The target is a DUF1902 domain-containing protein from Alphaproteobacteria: MAEDFYVKAIWDPEAGVWCSESNIVGLVLETATLGEFENLARHFAPELLAENVGVHGAIPVRFEAAGGFDVIAA

The starting binder is a nanobody (VHH): QVQLVESGGGMVQPGGSLRLSCAASGFPFKDYFLSWVRRAPGKGPEWVSTIFRFSDRTNYADSVKGRFTISRDNAKNTLYLQMNSLKPEDTALYYCAASDNGYLDLHWGQGTQVTVSS

Modelled complex:
């Protein structure tokens, strides 16, 4: 297809948020949880694709997430 | 009134450098996500780079990684794009864009022209 759209969720432990990287113009997110991240991306991507990119219809979007966490071992 | 004014564009030879600025007013600049988007002749908008508000993270399109650097100066309400190793395919009208939610209202400047040709 003409463009492969993607949304990446990347955890920033210092800021405590999931940050976006996406080629969907206007899709920029900082969320506390990955669930919230995906919900917002799914909700707003159609409008941003239509208004800012000019594409319509069923648009596949590749989703990736990368992060980590600290634990305390007893 | 939200206002974004880009500057620093011009004509350069391939391999050259330019630094774009975006002067912002009318909103709490430090609380906004900021992006550079470009539109080449006859093409739709292409995302170039984003800088976050709470995270100090910066993101780049693959086509510009290693050559372009986005930065912000919250004290001066100014967004920058340092463009090095410019190529003819970088020729475009460059816009800054700002949003406090990243997905609702995207505010645009008027653009500054970058032309890379020998």
């Amino acid at each position: 297809m003409a463009e492969d759209f993607y949304v990446k969720a990347i955890w920033d432990p210092e800021a405590g948020v999931w940050c976006s990287e996406s080629n969907i113009v206007g899709l920029v997110l900082e969320t506390a949880t990955l669930g919230e991240f995906e919900n917002l991306a799914r909700h707003f991507a159609p409008e941003l694709l239509a208004e800012n990119v000019g594409v319509h219809g069923a648009i596949p979007v590749r989703f990736e997430a990368a992060g980590g966490f600290d634990v305390i071992a007893a | 009134q939200v206002q974004l004014v880009e500057s620093g564009g011009g004509m350069v030879q391939p391999g050259g450098s330019l630094r774009l600025s975006c002067a912002a007013s009318g909103f709490p600049f430090k609380d906004y996500f900021l992006s550079w988007v470009r539109r080449a002749p006859g093409k739709g908008p292409e995302w170039v780079s984003t800088i976050f508000r709470f995270s100090d993270r910066t993101n780049y399109a693959d086509s510009v990684k290693g050559r372009f650097t986005i930065s912000r100066d919250n004290a001066k309400n100014t967004l920058y794009l340092q463009m090095n190793s410019l190529k003819p395919e970088d020729t475009a009208l460059y816009y800054c864009a700002a949003s406090d939610n990243g997905y609702l209202d995207l505010h645009w400047g008027q653009g500054t022209q970058v032309t890379v040709s020998s």

The site includes target strand residues Cys19 to Ser22, Leu29 and Glu30, a loop from Val25 to Val28, and helix residues Phe44 and Leu48. At the start, the nanobody's CDR2 lies against the strands, CDR1 touches target Val28 and Glu30, CDR3 reaches the helix, and the framework covers target Ser22 and Val25. Numbering is sequential along each chain, with no antibody scheme applied. Nothing here is measured: all structures and outcomes come from a structure prediction model.

## Round 1: positions 33, 52 and 59

The binder gets leucine in place of Phe33 and tyrosine in place of both Phe52 and Asn59. The combination is predicted to be neutral, so the starting design remains the running best. Tyr59 loses the hydrogen bond to the backbone of target Ser20, but Tyr52 forms one, and Leu33 adds packing against target Leu29. Gains and losses may simply cancel.

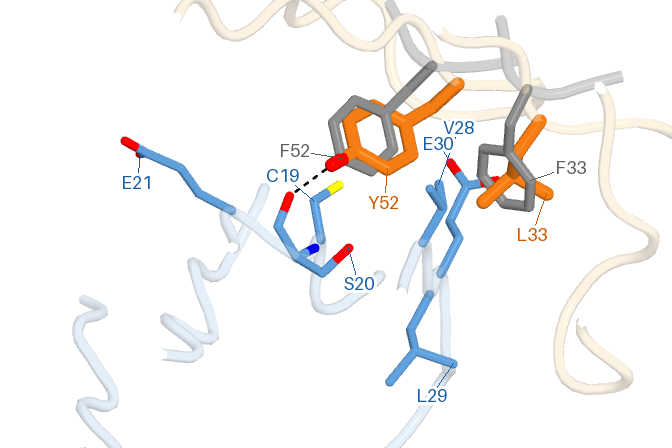
Tyrosine in place of Phe52 and leucine in place of Phe33, with old side chains gray, new ones orange, and target residues, including Ser20 and Val28, blue. Dashes in these pictures mark polar contacts in a single prediction; the text follows the consensus of the predictions, so the two can differ.

## Round 2: positions 52 and 103

Alanine in place of Phe52, with proline in place of Tyr103, is predicted to impair binding. The variant cannot be placed reliably on the target. It gives up one ring that covers target Cys19, Ser20, Val28 and Glu30 and another that meets target Phe44, and either loss could matter.

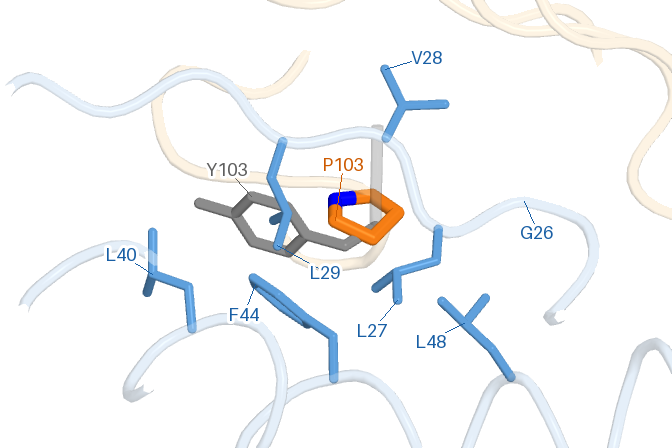
Proline in place of Tyr103, with target Val28, Leu29 and Phe44.

## Round 3: positions 52 and 59

Asparagine in place of Phe52 and glutamine in place of Asn59 are strongly disfavored by the calculation. No dependable complex emerges. A small polar amide is probably a poor substitute for the ring's packing, while the longer glutamine may misalign the hydrogen bond to target Ser20.

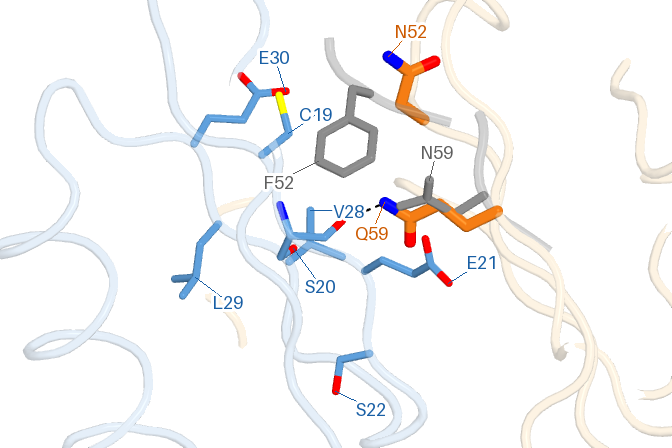
Asparagine in place of Phe52 and glutamine in place of Asn59, with target Cys19, Ser20 and Glu21.

## Round 4: positions 35, 53 and 103

This round puts isoleucine in place of Ser35, aspartate in place of Arg53 and asparagine in place of Tyr103. It is predicted to be highly deleterious, and the binding geometry is uncertain. Binder Arg53 forms a salt bridge with target Glu30, so charge reversal is a plausible culprit, though the other edits may contribute.

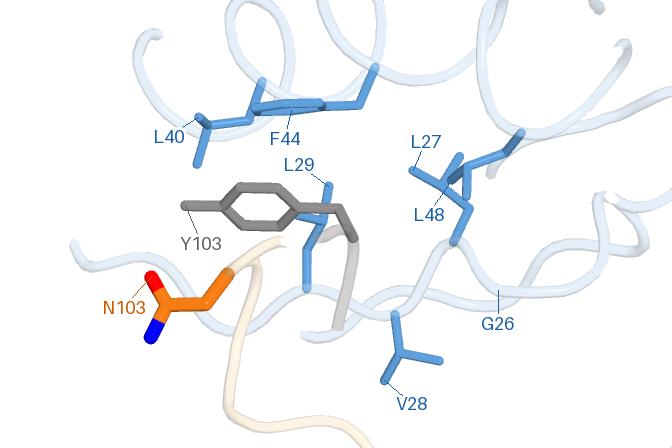
Asparagine in place of Tyr103, overlaid on the earlier design's pose, with target Val28 and Phe44.

## Round 5: position 52

Leucine in place of Phe52, on its own, is predicted to impair binding. Leucine still touches target Cys19 but loses Ser20, Val28 and Glu30. Hydrophobicity alone seems insufficient: a flat ring can span neighboring strands in a way this branched side chain does not.

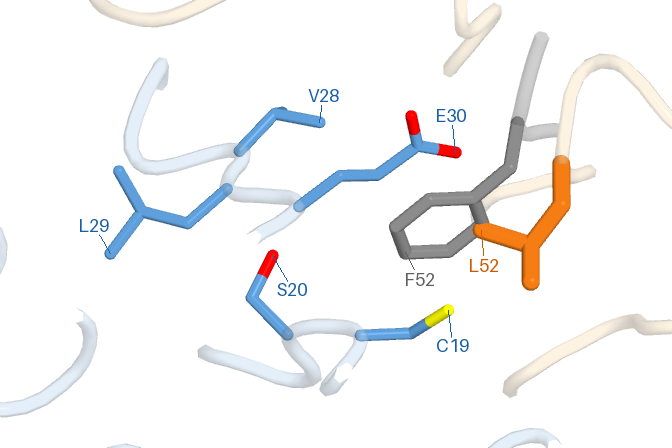
Leucine in place of Phe52, with target Cys19, Ser20 and Glu30.

## Round 6: positions 52, 54 and 102

Tyrosine in place of both Phe52 and Phe54, plus serine in place of Gly102, is disfavored. Tyr52 hydrogen bonds to the backbone of target Ser20 but stops packing against Val28 and Glu30. Tyr54 loses the backbone hydrogen bond to target Glu30, and Ser102 only grazes target Phe44. The added hydroxyls apparently fail to pay for the looser fit.

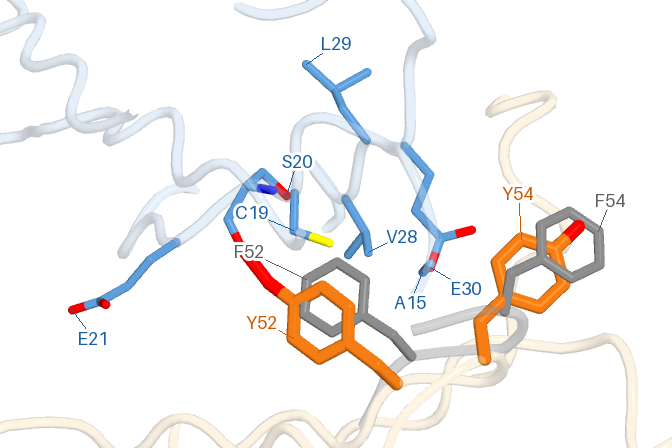
Tyrosine in place of Phe52 and Phe54, with target Cys19, Ser20 and Glu30.

## Round 7: position 52

Alanine in place of Phe52 is predicted to be deleterious. The model finds no trustworthy arrangement, presumably because a methyl group leaves most of the ring's space empty. This edit is therefore harmful without the proline that accompanies it in round 2.

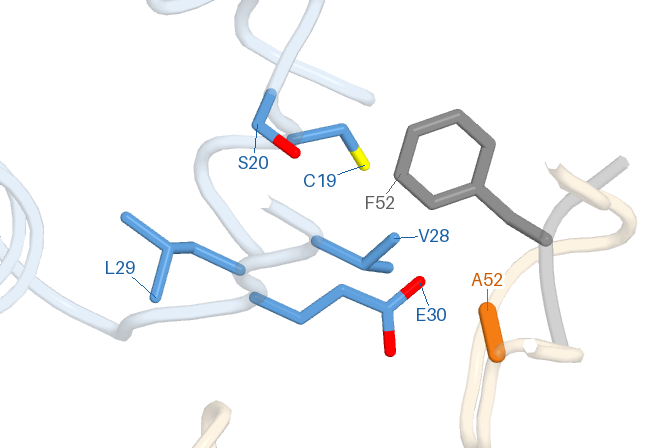
Alanine in place of Phe52, with target Cys19, Val28 and Glu30.

## Round 8: positions 30, 52 and 103

With arginine in place of Lys30, isoleucine in place of Phe52 and phenylalanine in place of Tyr103, binding is predicted to be severely impaired. The new contacts cannot be read with confidence. Binder Lys30 has no stable target contact to lose and position 103 stays aromatic, so suspicion falls mainly on Ile52.

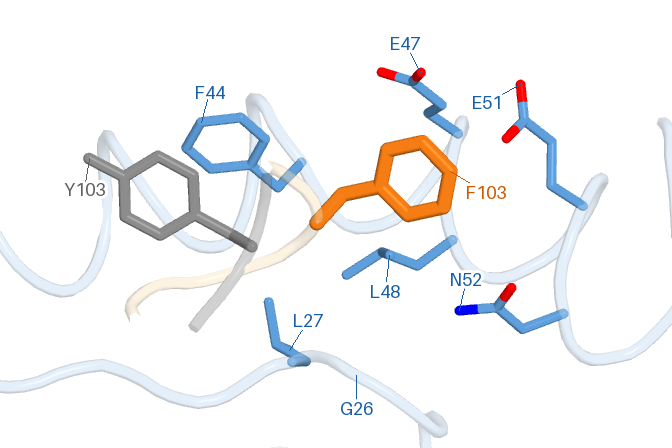
Phenylalanine in place of Tyr103, with target Phe44 and Leu48.

## Round 9: position 33

Valine in place of Phe33 is predicted to be beneficial, and this design becomes the running best. Valine keeps the contact with target Val28 and releases Glu30. Binder Thr50 and Phe52 come off target Val28, while binder Ser55 gains packing against target Asp12. The smaller residue may let CDR2 settle differently, but the contacts do not clearly explain the gain.

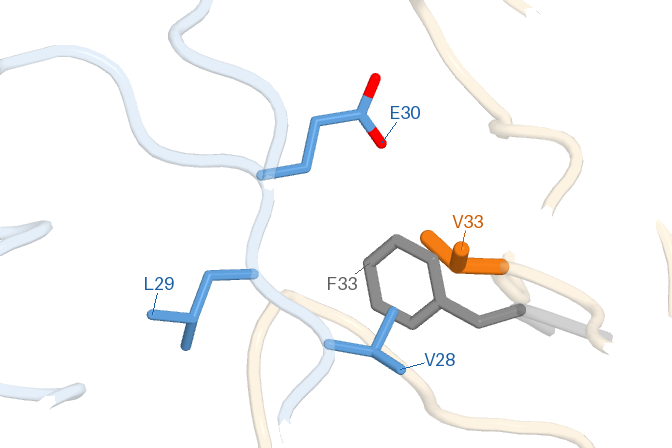
Valine in place of Phe33, with target Val28, Leu29 and Glu30.

## Round 10: positions 54, 55 and 59

Lysine in place of Phe54, tyrosine in place of Ser55 and arginine in place of Asn59 are together disfavored. Binder Arg57 gains a salt bridge with target Asp12 but leaves target Ile10 and Cys19. Also gone are the hydrogen bonds from Ser55 to target Asp12 and Glu30, and from Asn59 to target Ser20. These losses probably outweigh the extra positive charge near an acidic surface.

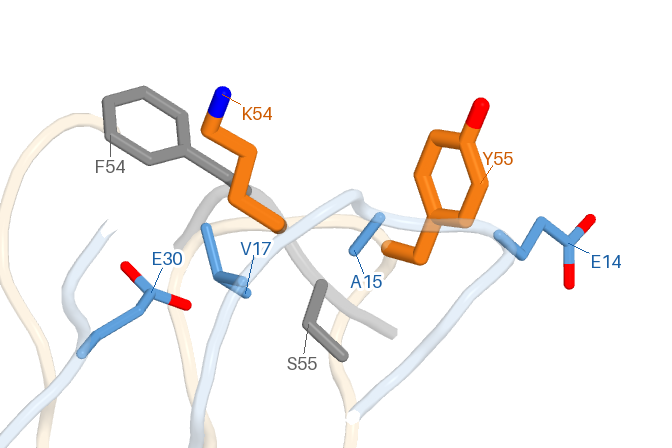
Tyrosine in place of Ser55 and lysine in place of Phe54, with the old binder overlaid on the new pose beside target Glu14, Ala15 and Glu30.

## Round 11: position 52

Tyrosine in place of Phe52, now alone, is predicted to impair binding. The ring retains target Cys19 and Glu30 but trades packing against Ser20 for a hydrogen bond to its backbone. Stripping water from the hydroxyl may cost more than that bond returns.

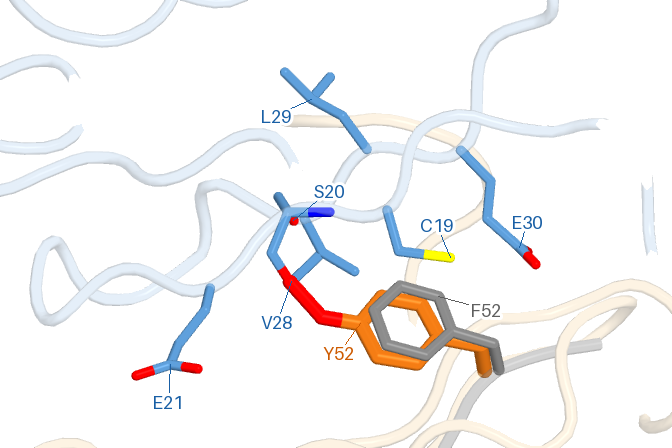
Tyrosine in place of Phe52, with target Cys19, Ser20 and Glu30.

## Round 12: positions 103 and 105

Proline in place of Tyr103 and leucine in place of Asp105 are predicted to improve binding, and both join Val33 in the running best. Going into this round, Tyr103 only brushes target Val28, and Asp105 has no consistent target partner. Now Pro103 makes a backbone-to-backbone hydrogen bond with target Val28 and packs against Leu29 and Phe44. Leu105 pairs its backbone with target Gly26 and rests against Gly26 and Val28.

Proline may hold CDR3 in shape for this pairing, while leucine suits the nonpolar loop better than a carboxylate would. Neither edit is tested alone, and CDR2 also shifts, losing its backbone hydrogen bonds to target Glu30.

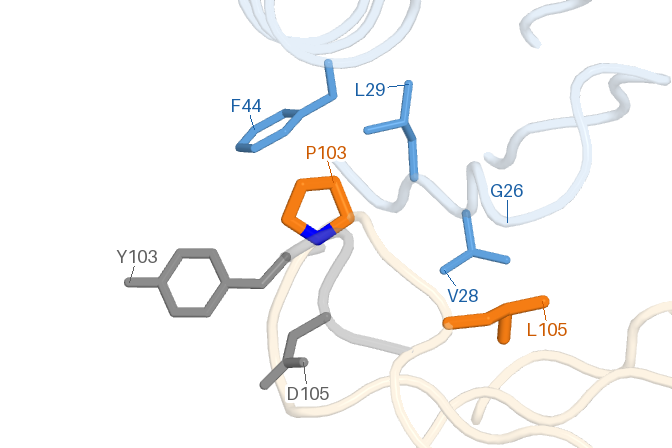
Proline in place of Tyr103 and leucine in place of Asp105, with target Gly26, Val28, Leu29 and Phe44.

## Round 13: position 52

Leucine in place of Phe52, on this new background, is predicted to be strongly deleterious. The nanobody no longer docks convincingly. The remodeled CDR3 apparently cannot compensate for losing the ring against target Cys19, Ser20 and Glu30.

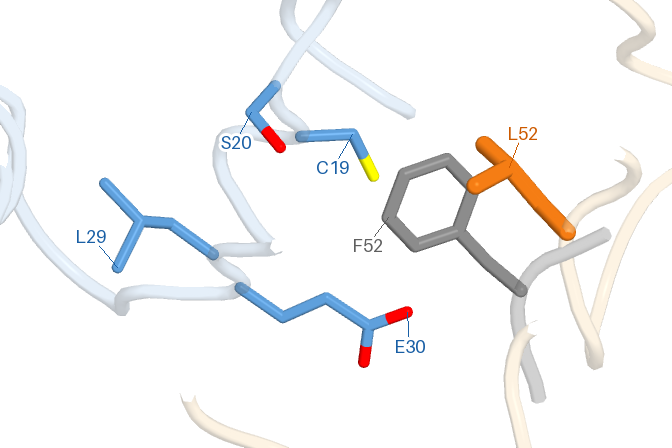
Leucine in place of Phe52, with target Cys19, Ser20, Leu29 and Glu30.

## Round 14: positions 52, 53 and 59

Valine in place of Phe52, leucine in place of Arg53 and glycine in place of Asn59 are heavily disfavored. The modelled complex is too uncertain to interpret. The edits remove the ring, the charge that pairs with target Glu30 and the amide that bonds to target Ser20, so their costs cannot be separated.

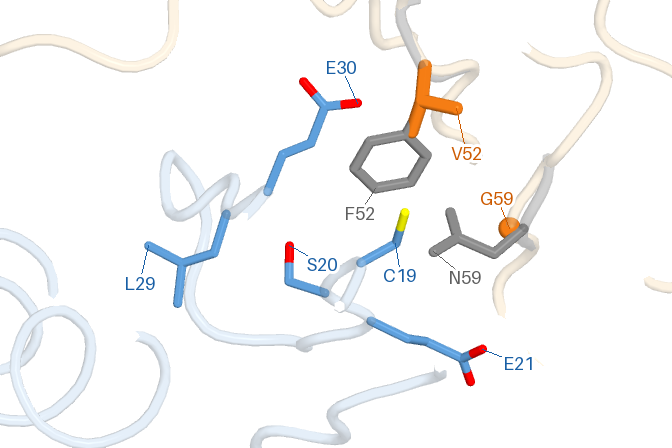
Valine in place of Phe52 and glycine in place of Asn59, overlaid on the earlier design's pose, with target Cys19, Ser20 and Glu21.

## Round 15: positions 54, 104 and 106

Histidine in place of Phe54, tyrosine in place of Leu104 and serine in place of Leu106 are favored by the calculation, and all enter the running best. The contacts offer no explanation. As before, position 54 meets target Ala15, position 104 meets target Phe44 and Leu48, and position 106 makes no lasting contact with the target.

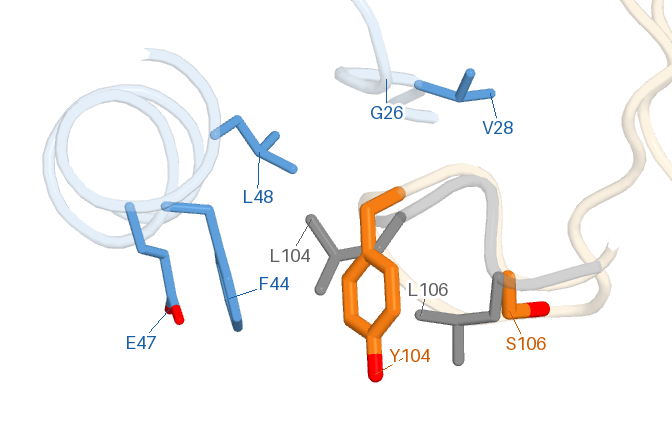
Tyrosine in place of Leu104 and serine in place of Leu106, with target Phe44 and Leu48.

## Round 16: positions 54 and 105

Tyrosine in place of His54 with alanine in place of Leu105 is predicted to impair binding sharply. Ala105 only skims target Gly26, losing the backbone hydrogen bond there and the packing against Val28. Binder Tyr54 leaves target Ala15, and both it and binder Ser55 form backbone hydrogen bonds to target Glu30, without rescuing the design. The leucine side chain may be what holds the backbone pairing in place, although the tyrosine could share the blame.

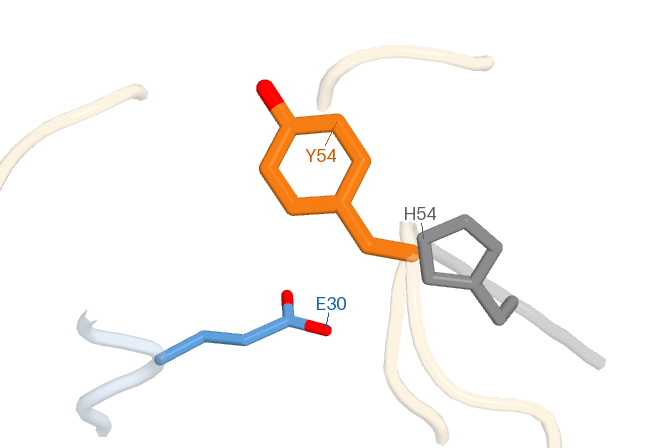
Tyrosine in place of His54, with the old binder overlaid on the new pose beside target Glu30.

## What the predictions favor

The overall best comes from round 15 and is predicted to bind far better than the start: QVQLVESGGGMVQPGGSLRLSCAASGFPFKDYVLSWVRRAPGKGPEWVSTIFRHSDRTNYADSVKGRFTISRDNAKNTLYLQMNSLKPEDTALYYCAASDNGPYLSHWGQGTQVTVSS

It carries Val33, His54, Pro103, Tyr104, Leu105 and Ser106.

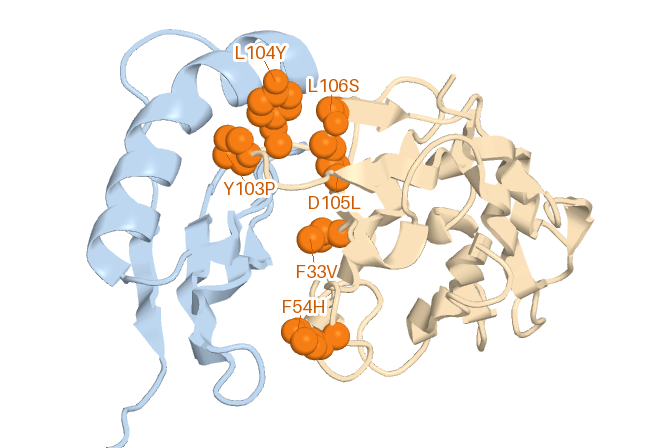
The whole final complex, with the target pale blue, the binder pale orange, and side chains that differ from the start as orange spheres.

Against the target's strands, the predictions favor phenylalanine at binder position 52, covering target Cys19, Ser20 and Glu30. The best design also keeps Arg53 for its salt bridge to target Glu30 and Asn59 for its hydrogen bond to target Ser20, though neither is edited alone.

Along the target's loop, they favor nonpolar packing with backbone pairing. Valine is preferred to phenylalanine at binder position 33, Pro103 and Leu105 pair with target Val28 and Gly26, and framework Val37 and Pro45 cover target Val25. A bulky residue at binder position 104, here tyrosine, meets the helix at target Phe44 and Leu48.

The clearest thing to avoid is replacing binder Phe52, since even leucine and tyrosine are disfavored as single edits. Combined edits also argue against reversing the charge at position 53 or trimming position 105 to alanine. On this target, an added hydrogen bond is not predicted to help reliably when it comes at the expense of packing.